# Fitting a minibinder to a DUF3168 protein

An arginine on a loop of the target meets four binder side chains at once: an aspartate, a phenylalanine, a serine and a tyrosine. The target is a DUF3168 domain-containing protein from Brevundimonas, and the binder is a 64-residue minibinder. All structures and binding outcomes here are computed predictions, not experimental measurements.

Target sequence: MNSTAAIFARLNGSLSIIDRLDVFEDRAAIFNDRAPDDFQFTGKAALVIAAPSGDIDASTFSETIRDITQDVRLYARDTGSTAAIDALGRDIRDLFHLQASQIEVEDGTCSLATATGPVAAPTTDPSLVGRRVQLRLQLKKD

Starting binder sequence: MSPDEDFQRKSNAFLRLKAEVKRRRAAAGAGPGVPLDRFLTPEERRRFARFRRDALEYFIEVQQ

Backbone model:
Amino acid sequence: MNSTAAIFARLNGSLSIIDRLDVFEDRAAIFNDRAPDDFQFTGKAALVIAAPSGDIDASTFSETIRDITQDVRLYARDTGSTAAIDALGRDIRDLFHLQASQIEVEDGTCSLATATGPVAAPTTDPSLVGRRVQLRLQLKKD
Amino acid sequence: MSPDEDFQRKSNAFLRLKAEVKRRRAAAGAGPGVPLDRFLTPEERRRFARFRRDALEYFIEVQQ
């Protein structure tokens, strides 16, 4: 079971989320682990799906279950207002929070999904503003 | 065609759909706060649901 793939698919499957993202190589700017070195903001936001920060084996004798903690990070140019990135963060939170039935998993199902945030995420580039949404996903193998 | 090129083409098609749906919202006189999803046809909703599956499969095959 791949939690990053499930998150990637869920984000790409939201027209309203994609509408607020920049485009990179004809795709919504949703990146695994880090943005490419040649990515440049063109006025909207970009998302980075961090590697899981927690992955706990919650299996029973009859079921394989993983308990995943993982962040979606949001970045945009600092325009003096954070209203747009905060609204995007809330919508990403709502896309996952208590939406387990809507989260597609290869070779499994999502049995529980919760989300918190958005909260500030640090950036090394002072021209950027960052937010993070923390997800908790329970994935059960078919 | 490679899975990467295939996903790039599908992604571009949905970015174009987004642009059309935004025009529909504007033509209906709805504000930008009204969700774009309200302006999809049933056929377009099914295509977008399929795109979510395509994104999942792409990630597993190419990004892993």

That arginine is target R27, which follows the acidic E25 and D26. The binder's first helix runs past this loop toward target L15 and D19, where the binder's connecting loop also makes contact. Its second helix lies along the target helix carrying A5, F8, A9 and G13. Each candidate below makes one or two changes to the running best, which is initially the starting binder.

## Around the arginine loop and its neighbours

Problem: Would Q8R, in the first helix, help or hurt the interaction with the target?

Solution: It is predicted to help. Binder Q8 hydrogen-bonds to target D26, whereas the longer arginine lies against target E25 and R27. A positive charge plausibly suits this acidic stretch, despite the nearby charge of target R27 and the loss of a backbone hydrogen bond between that residue and binder D4. Q8R enters the running best.

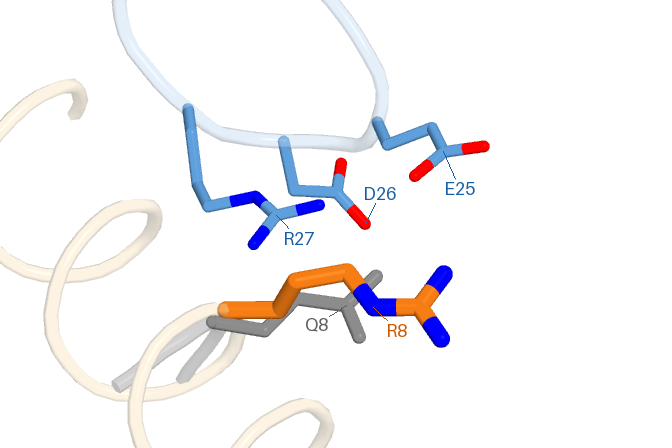
Q8R beside target E25, D26 and R27, with the old side chain gray, the new one orange and target residues blue. These views use one predicted model apiece and draw its polar contacts as dashes; the text follows the consensus of the predictions, so the two can differ.

Problem: Does F7L/L56T, one change in each helix, reduce how well the binder holds the target?

Solution: Yes, the predicted hold is greatly reduced. In the running best, binder F7 rests against target F8 and R27, while binder L56 covers target A5, A9, E104 and E106. With both changed, the binder cannot be placed reliably. Lost hydrophobic surface is a likely cause, but this candidate cannot separate the two changes. Neither is kept.

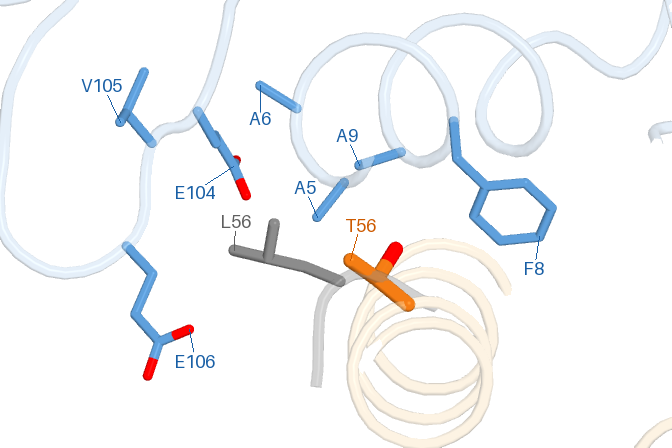
L56T with target A5, A9, E104 and E106.

Problem: Predict the effect of R8K/L40I on complex formation.

Solution: Complex formation is predicted to be about the same. Lysine preserves the positive charge at binder position 8 and forms a salt bridge with target E25. In the connecting loop, isoleucine only grazes target L15, where leucine sits snugly, and binder F14 gains contact with target G13. Either both changes are mild or their effects cancel. The running best retains R8 and L40.

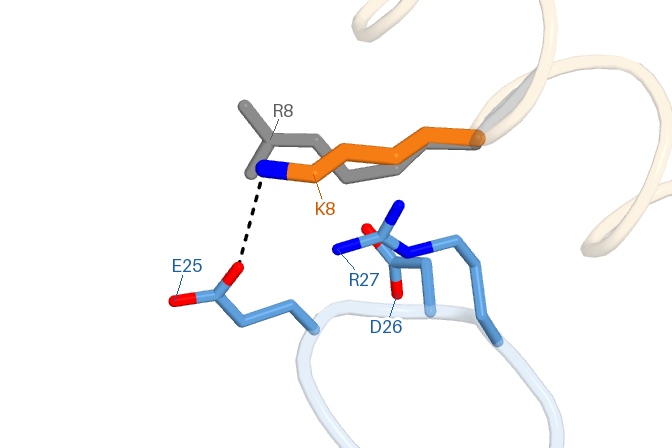
R8K with target E25, D26 and R27.

Problem: Would you keep or drop Q63N, near the end of the second helix?

Solution: Keep it; predicted binding improves. Binder Q63 has a hydrogen bond to target N32 that involves backbone, and asparagine also hydrogen-bonds to that residue. An amide one carbon shorter may fit the spacing better, although the contacts alone do not establish why. The running best now carries Q8R/Q63N.

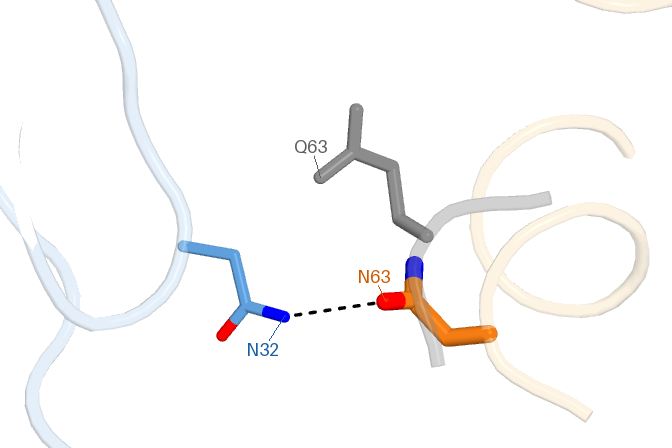
Q63N with target N32.

Problem: Would Y58V, in the second helix, help or hurt?

Solution: It is predicted to hurt badly. Binder Y58 both leans on target F8 and hydrogen-bonds to target R27, linking the target's helix and loop. Valine has neither the reach of the ring nor a hydroxyl, which probably explains why no dependable bound arrangement emerges. Tyrosine stays.

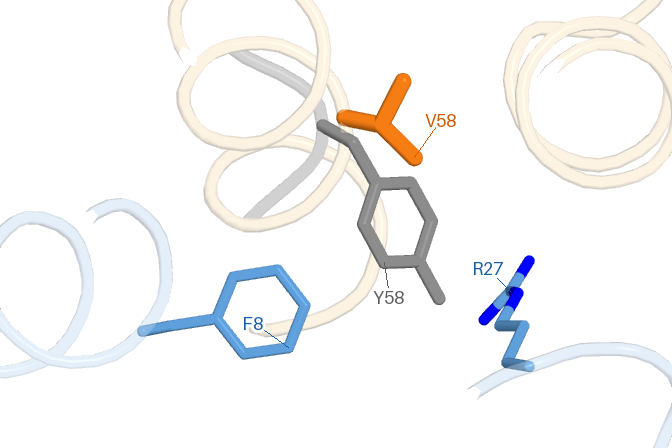
Y58V with target F8 and R27.

Problem: Does S11D, in the first helix, loosen the binder's hold?

Solution: Yes, the modelled hold is far weaker. Binder S11 sits directly against target R27, so an acid might seem a natural partner, yet the aspartate candidate has no convincing placement. The space may be too tight for a carboxylate, or target D26 may repel it. Serine stays.

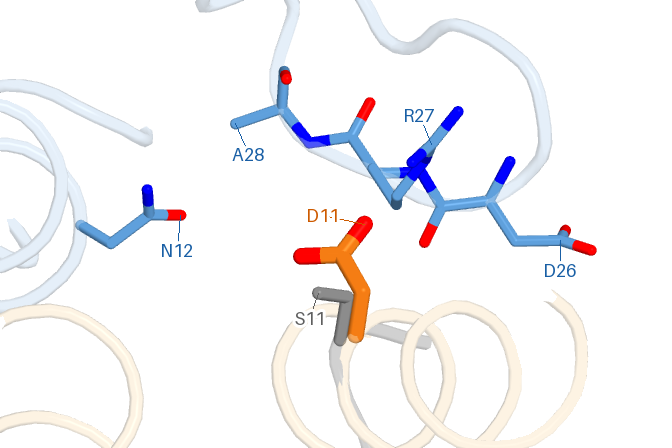
S11D laid onto the earlier design's pose, with target N12, D26, R27 and A28.

## Along the target's first helix

Problem: Predict how F59Y, in the binder's second helix, affects complex formation.

Solution: Complex formation is predicted to be disfavoured. Binder F59 nestles among target T4, A5, F8 and N32. Tyrosine keeps all of these neighbours and adds a hydrogen bond to target N32, so the contacts do not explain the decline. Perhaps taking the hydroxyl out of water costs more than the new bond repays. The change is dropped.

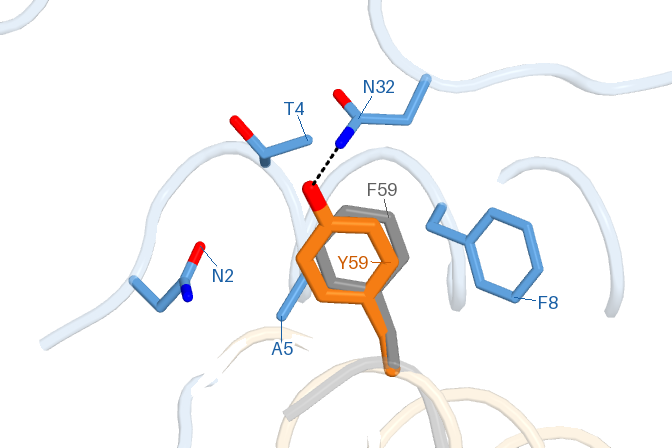
F59Y with target N2, T4, A5, F8 and N32.

Problem: Would you keep or drop F59A?

Solution: Drop it; predicted binding suffers severely. Alanine still touches target A5 and F8 but no longer reaches T4 or N32. Elsewhere, the salt bridges from binder D4 to target R27 and from binder R53 to target E104 disappear, as does the contact of binder K18 with target I18. Such scattered losses suggest that the ring helps seat the whole binder.

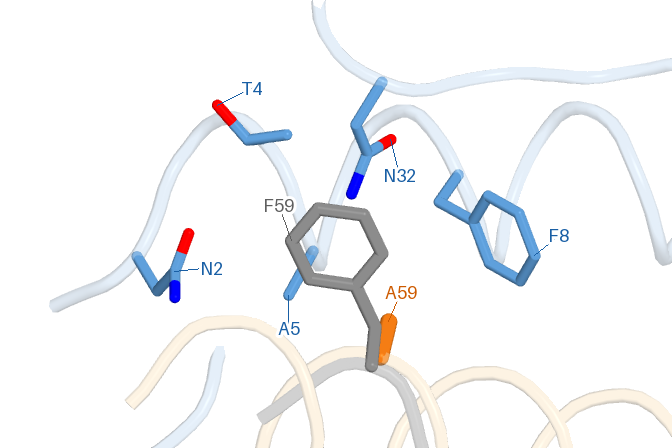
F59A with target N2, T4, A5, F8 and N32.

Problem: Would N12R/R52Q, one change in each helix, help or hurt?

Solution: The pair is predicted to help. At binder position 12, arginine trades a backbone-to-backbone hydrogen bond with target D26 for a salt bridge to it. Binder R52 rests on target G13, whereas glutamine lies against target A9 and R10, hydrogen-bonding to R10 and to the backbone of target Q102. Adding positive charge near an acid and removing it near an arginine could each contribute, so neither takes sole credit. Both join the running best.

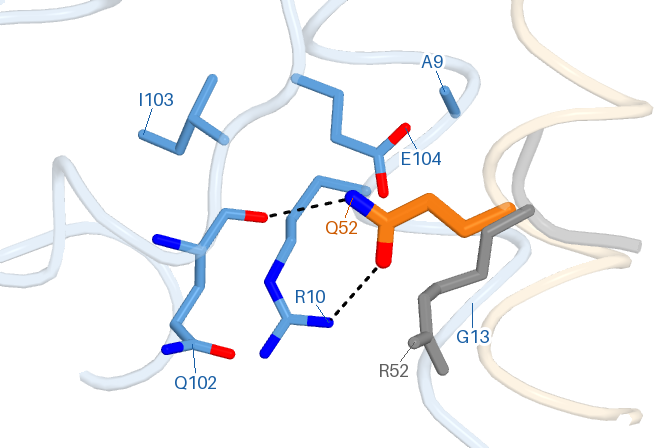
R52Q with target A9, R10, G13 and Q102.

## The patch around target L15

Problem: Does F48V, early in the second helix, reduce the binder's hold?

Solution: No, the predicted hold becomes firmer. Both side chains contact target L15, and the differences lie nearby: binder F14 moves from target I18 to G13, and binder L36 gains a backbone hydrogen bond with target S16. The smaller residue may let its neighbours settle, though no single contact clearly accounts for the gain. F48V is carried forward.

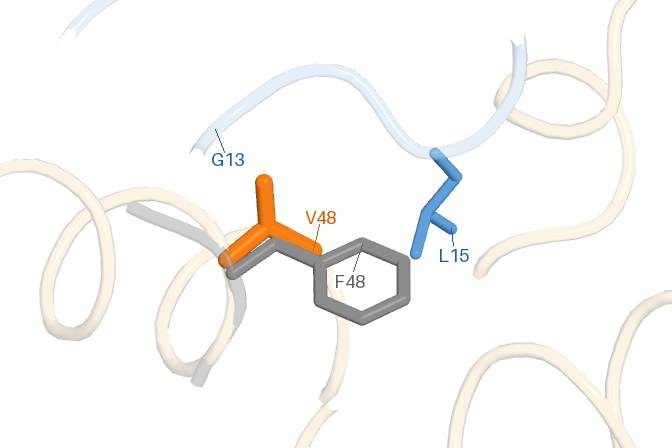
F48V with target G13 and L15.

Problem: Predict the effect of L36N, in the connecting loop, on complex formation.

Solution: It is predicted to leave complex formation essentially unaffected. Binder L36 lies against target L15 and D19 and has the backbone bond to target S16. Asparagine merely brushes target L15 and S16, suggesting that the leucine's contacts are dispensable. The running best stands.

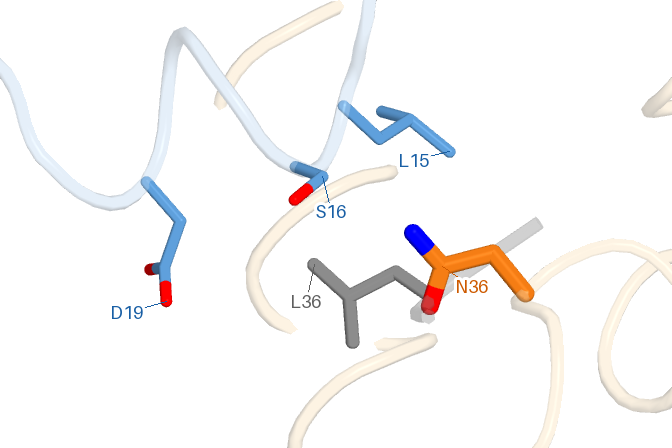
L36N with target L15, S16 and D19.

Problem: Would you keep or drop L36Y?

Solution: Either would do; predicted binding hardly shifts. Tyrosine covers target L15, S16 and D19 and hydrogen-bonds to that aspartate, while binder V21 replaces V48 against target L15. Since a small amide and a large ring both match leucine, this loop position appears permissive. Leucine stays.

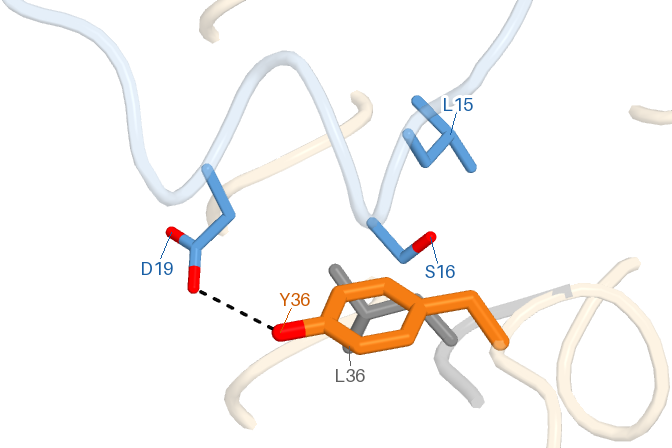
L36Y with target L15, S16 and D19.

## The rim and the helical face within it

Problem: Would Q52Y help or hurt the interaction?

Solution: Neither, really, according to the prediction. Tyrosine retains the contacts with target A9 and R10 and the bond to the backbone of target Q102. It gives up the hydrogen bond to target R10, but reaches target G13 and E104 and bonds to the latter's backbone. Touching more residues brings no evident gain, and glutamine remains.

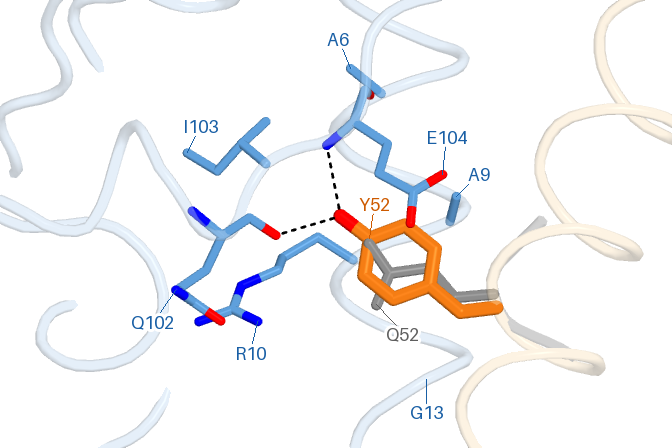
Q52Y with target A9, R10, G13, Q102 and E104.

Problem: Does L56A, in the second helix, weaken the binder's hold?

Solution: No, the computed hold is about the same. Leucine contacts target A5, A9 and E104, while alanine scarcely reaches the first two. Binder Q52 also loses its hydrogen bonds, and binder V48 shifts to target G13 as binder V21 meets target L15. This tolerance casts suspicion on F7L in the earlier F7L/L56T candidate, although threonine, which favours helices less than alanine, could carry its own cost. Leucine is retained.

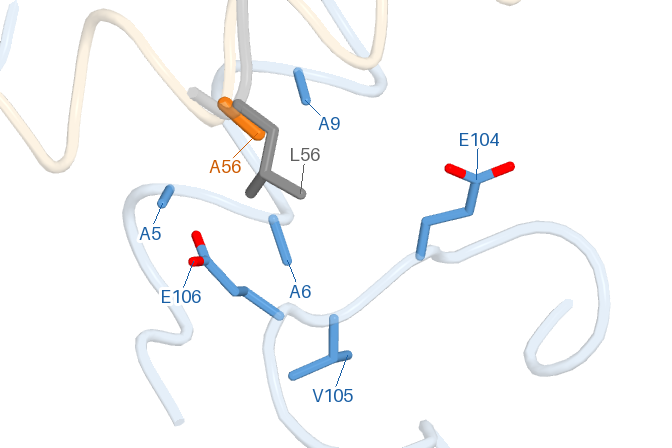
L56A with target A5, A9 and E104.

Problem: Predict what I60V, one helical turn further along, does to complex formation.

Solution: Little difference is predicted. Binder I60 touches target A5 and E106, and valine, one carbon smaller, keeps only the glutamate. The contact with target A5 apparently contributes little from this position. The running best is unchanged.

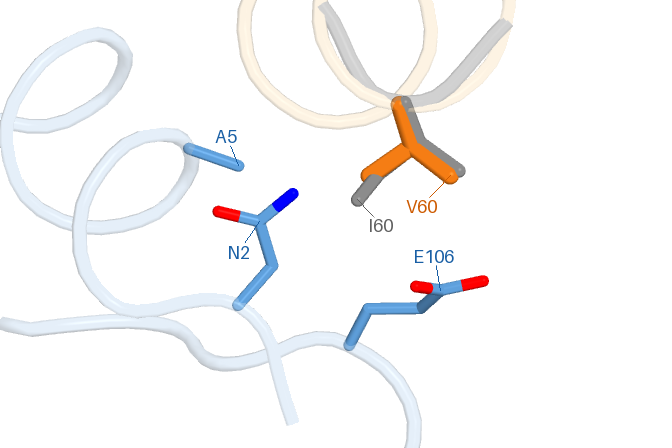
I60V with target N2, A5 and E106.

Problem: Would you keep or drop K22A, late in the first helix?

Solution: Either way, expected binding stays about level. Binder K22 forms a salt bridge with target D19 but also sits near the positive target K44, and alanine makes no lasting contact. Losing an attraction and a repulsion together may balance out, particularly as binder K18 also pairs with target D19. Lysine stays.

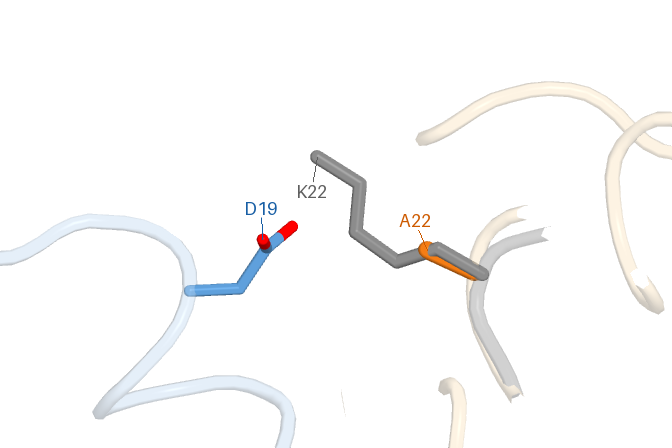
K22A with target D19.

Problem: Would Q52E/F59Q, both in the second helix, help or hurt?

Solution: The pair is predicted to hurt greatly. The binder adopts a different pose, with position 52 leaving target A9 and R10 for Q99, A100 and S101, and position 59 leaving the pocket by target F8 for target L112 and Q138. Both form new hydrogen bonds, which evidently do not compensate. Loss of the ring would fit the F59A result, but the glutamate's share is unknown. Neither change is kept.

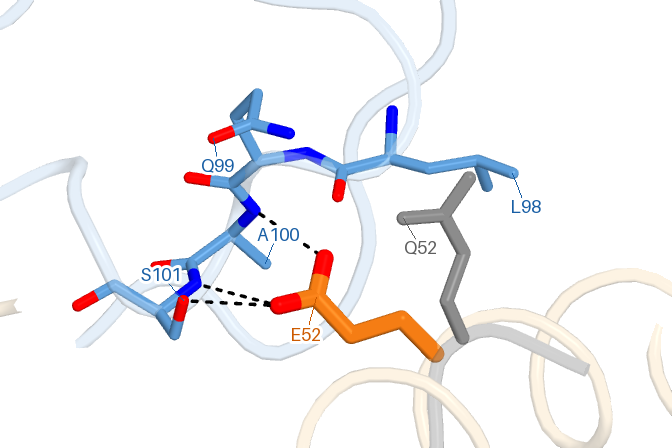
Q52E with the old binder laid onto the new pose, beside target L98, Q99, A100 and S101.

Problem: Does N63D reduce how well the binder holds on?

Solution: No, the predicted hold is much the same. Binder N63 hydrogen-bonds to target N32, whereas aspartate bonds to target N2. The two side chains are similar in length, so a short polar group may matter more here than charge or a particular partner. Asparagine remains.

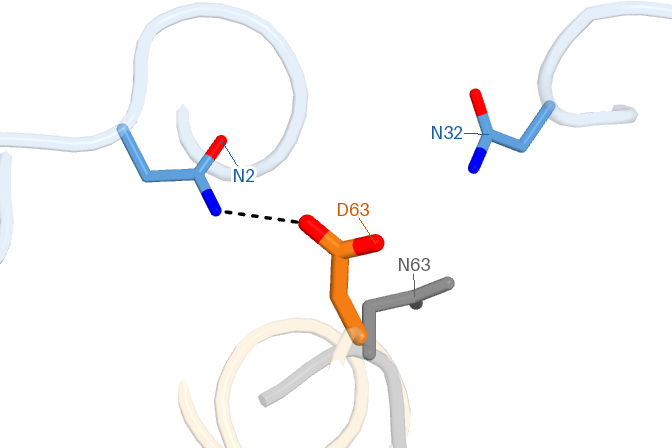
N63D with target N2 and N32.

Problem: Predict the effect of F14I, in the first helix, on complex formation.

Solution: Complex formation is predicted to be largely unaffected. Binder F14 rests on target G13 and L15, while isoleucine only skims target L15 and I18. Binder L40 loses contact with target L15, but binder V48 and Q52 both reach target G13, perhaps making up the difference. Phenylalanine stays.

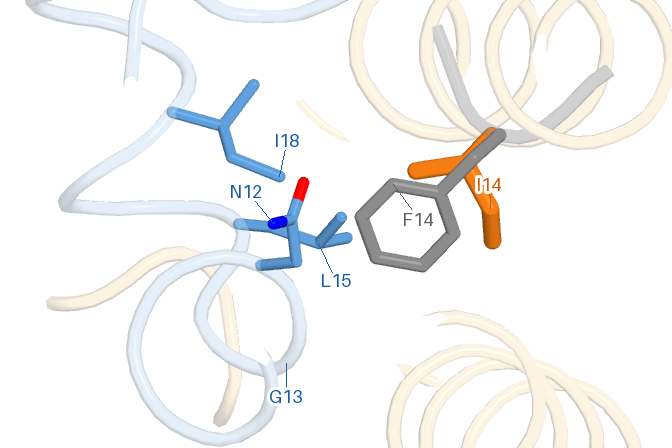
F14I with target N12, G13, L15 and I18.

## The whole interface

The best design overall carries Q8R/N12R/F48V/R52Q/Q63N, and its predicted binding is far better than that of the starting binder, with a confidently modelled interface.

Final binder sequence: MSPDEDFRRKSRAFLRLKAEVKRRRAAAGAGPGVPLDRFLTPEERRRVARFQRDALEYFIEVNQ

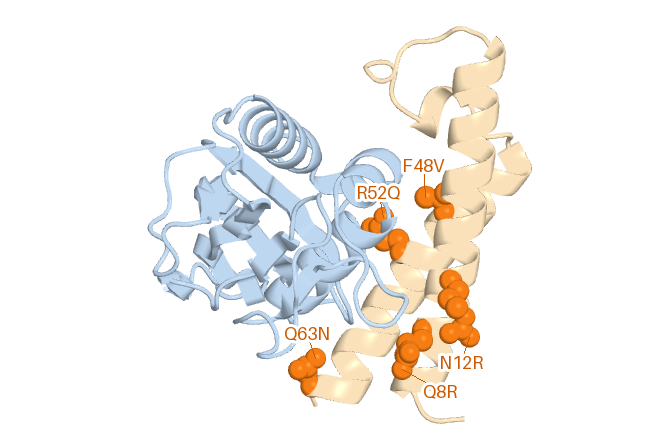
The final complex, with the target pale blue, the binder pale orange and side chains that differ from the start as orange spheres.

The predictions favour an aromatic core around target F8 and R27: phenylalanine at binder position 59, tyrosine at 58 and probably phenylalanine at 7, which is never changed alone. Beside these, they favour a small, neutral serine at 11. Positive side chains at binder positions 8 and 12 appear to suit target E25 and D26, and a neutral residue at 52 appears to suit target R10, although the gain from 12 and 52 is shared. Valine is preferred to phenylalanine at binder position 48, and a short polar side chain to glutamine at 63.

Binder positions 14, 22, 36, 40, 56 and 60 tolerate the replacements tried. The predictions argue against removing the core rings, adding a hydroxyl to the ring at 59 or placing aspartate at 11, even where a new hydrogen bond or salt bridge looks within reach.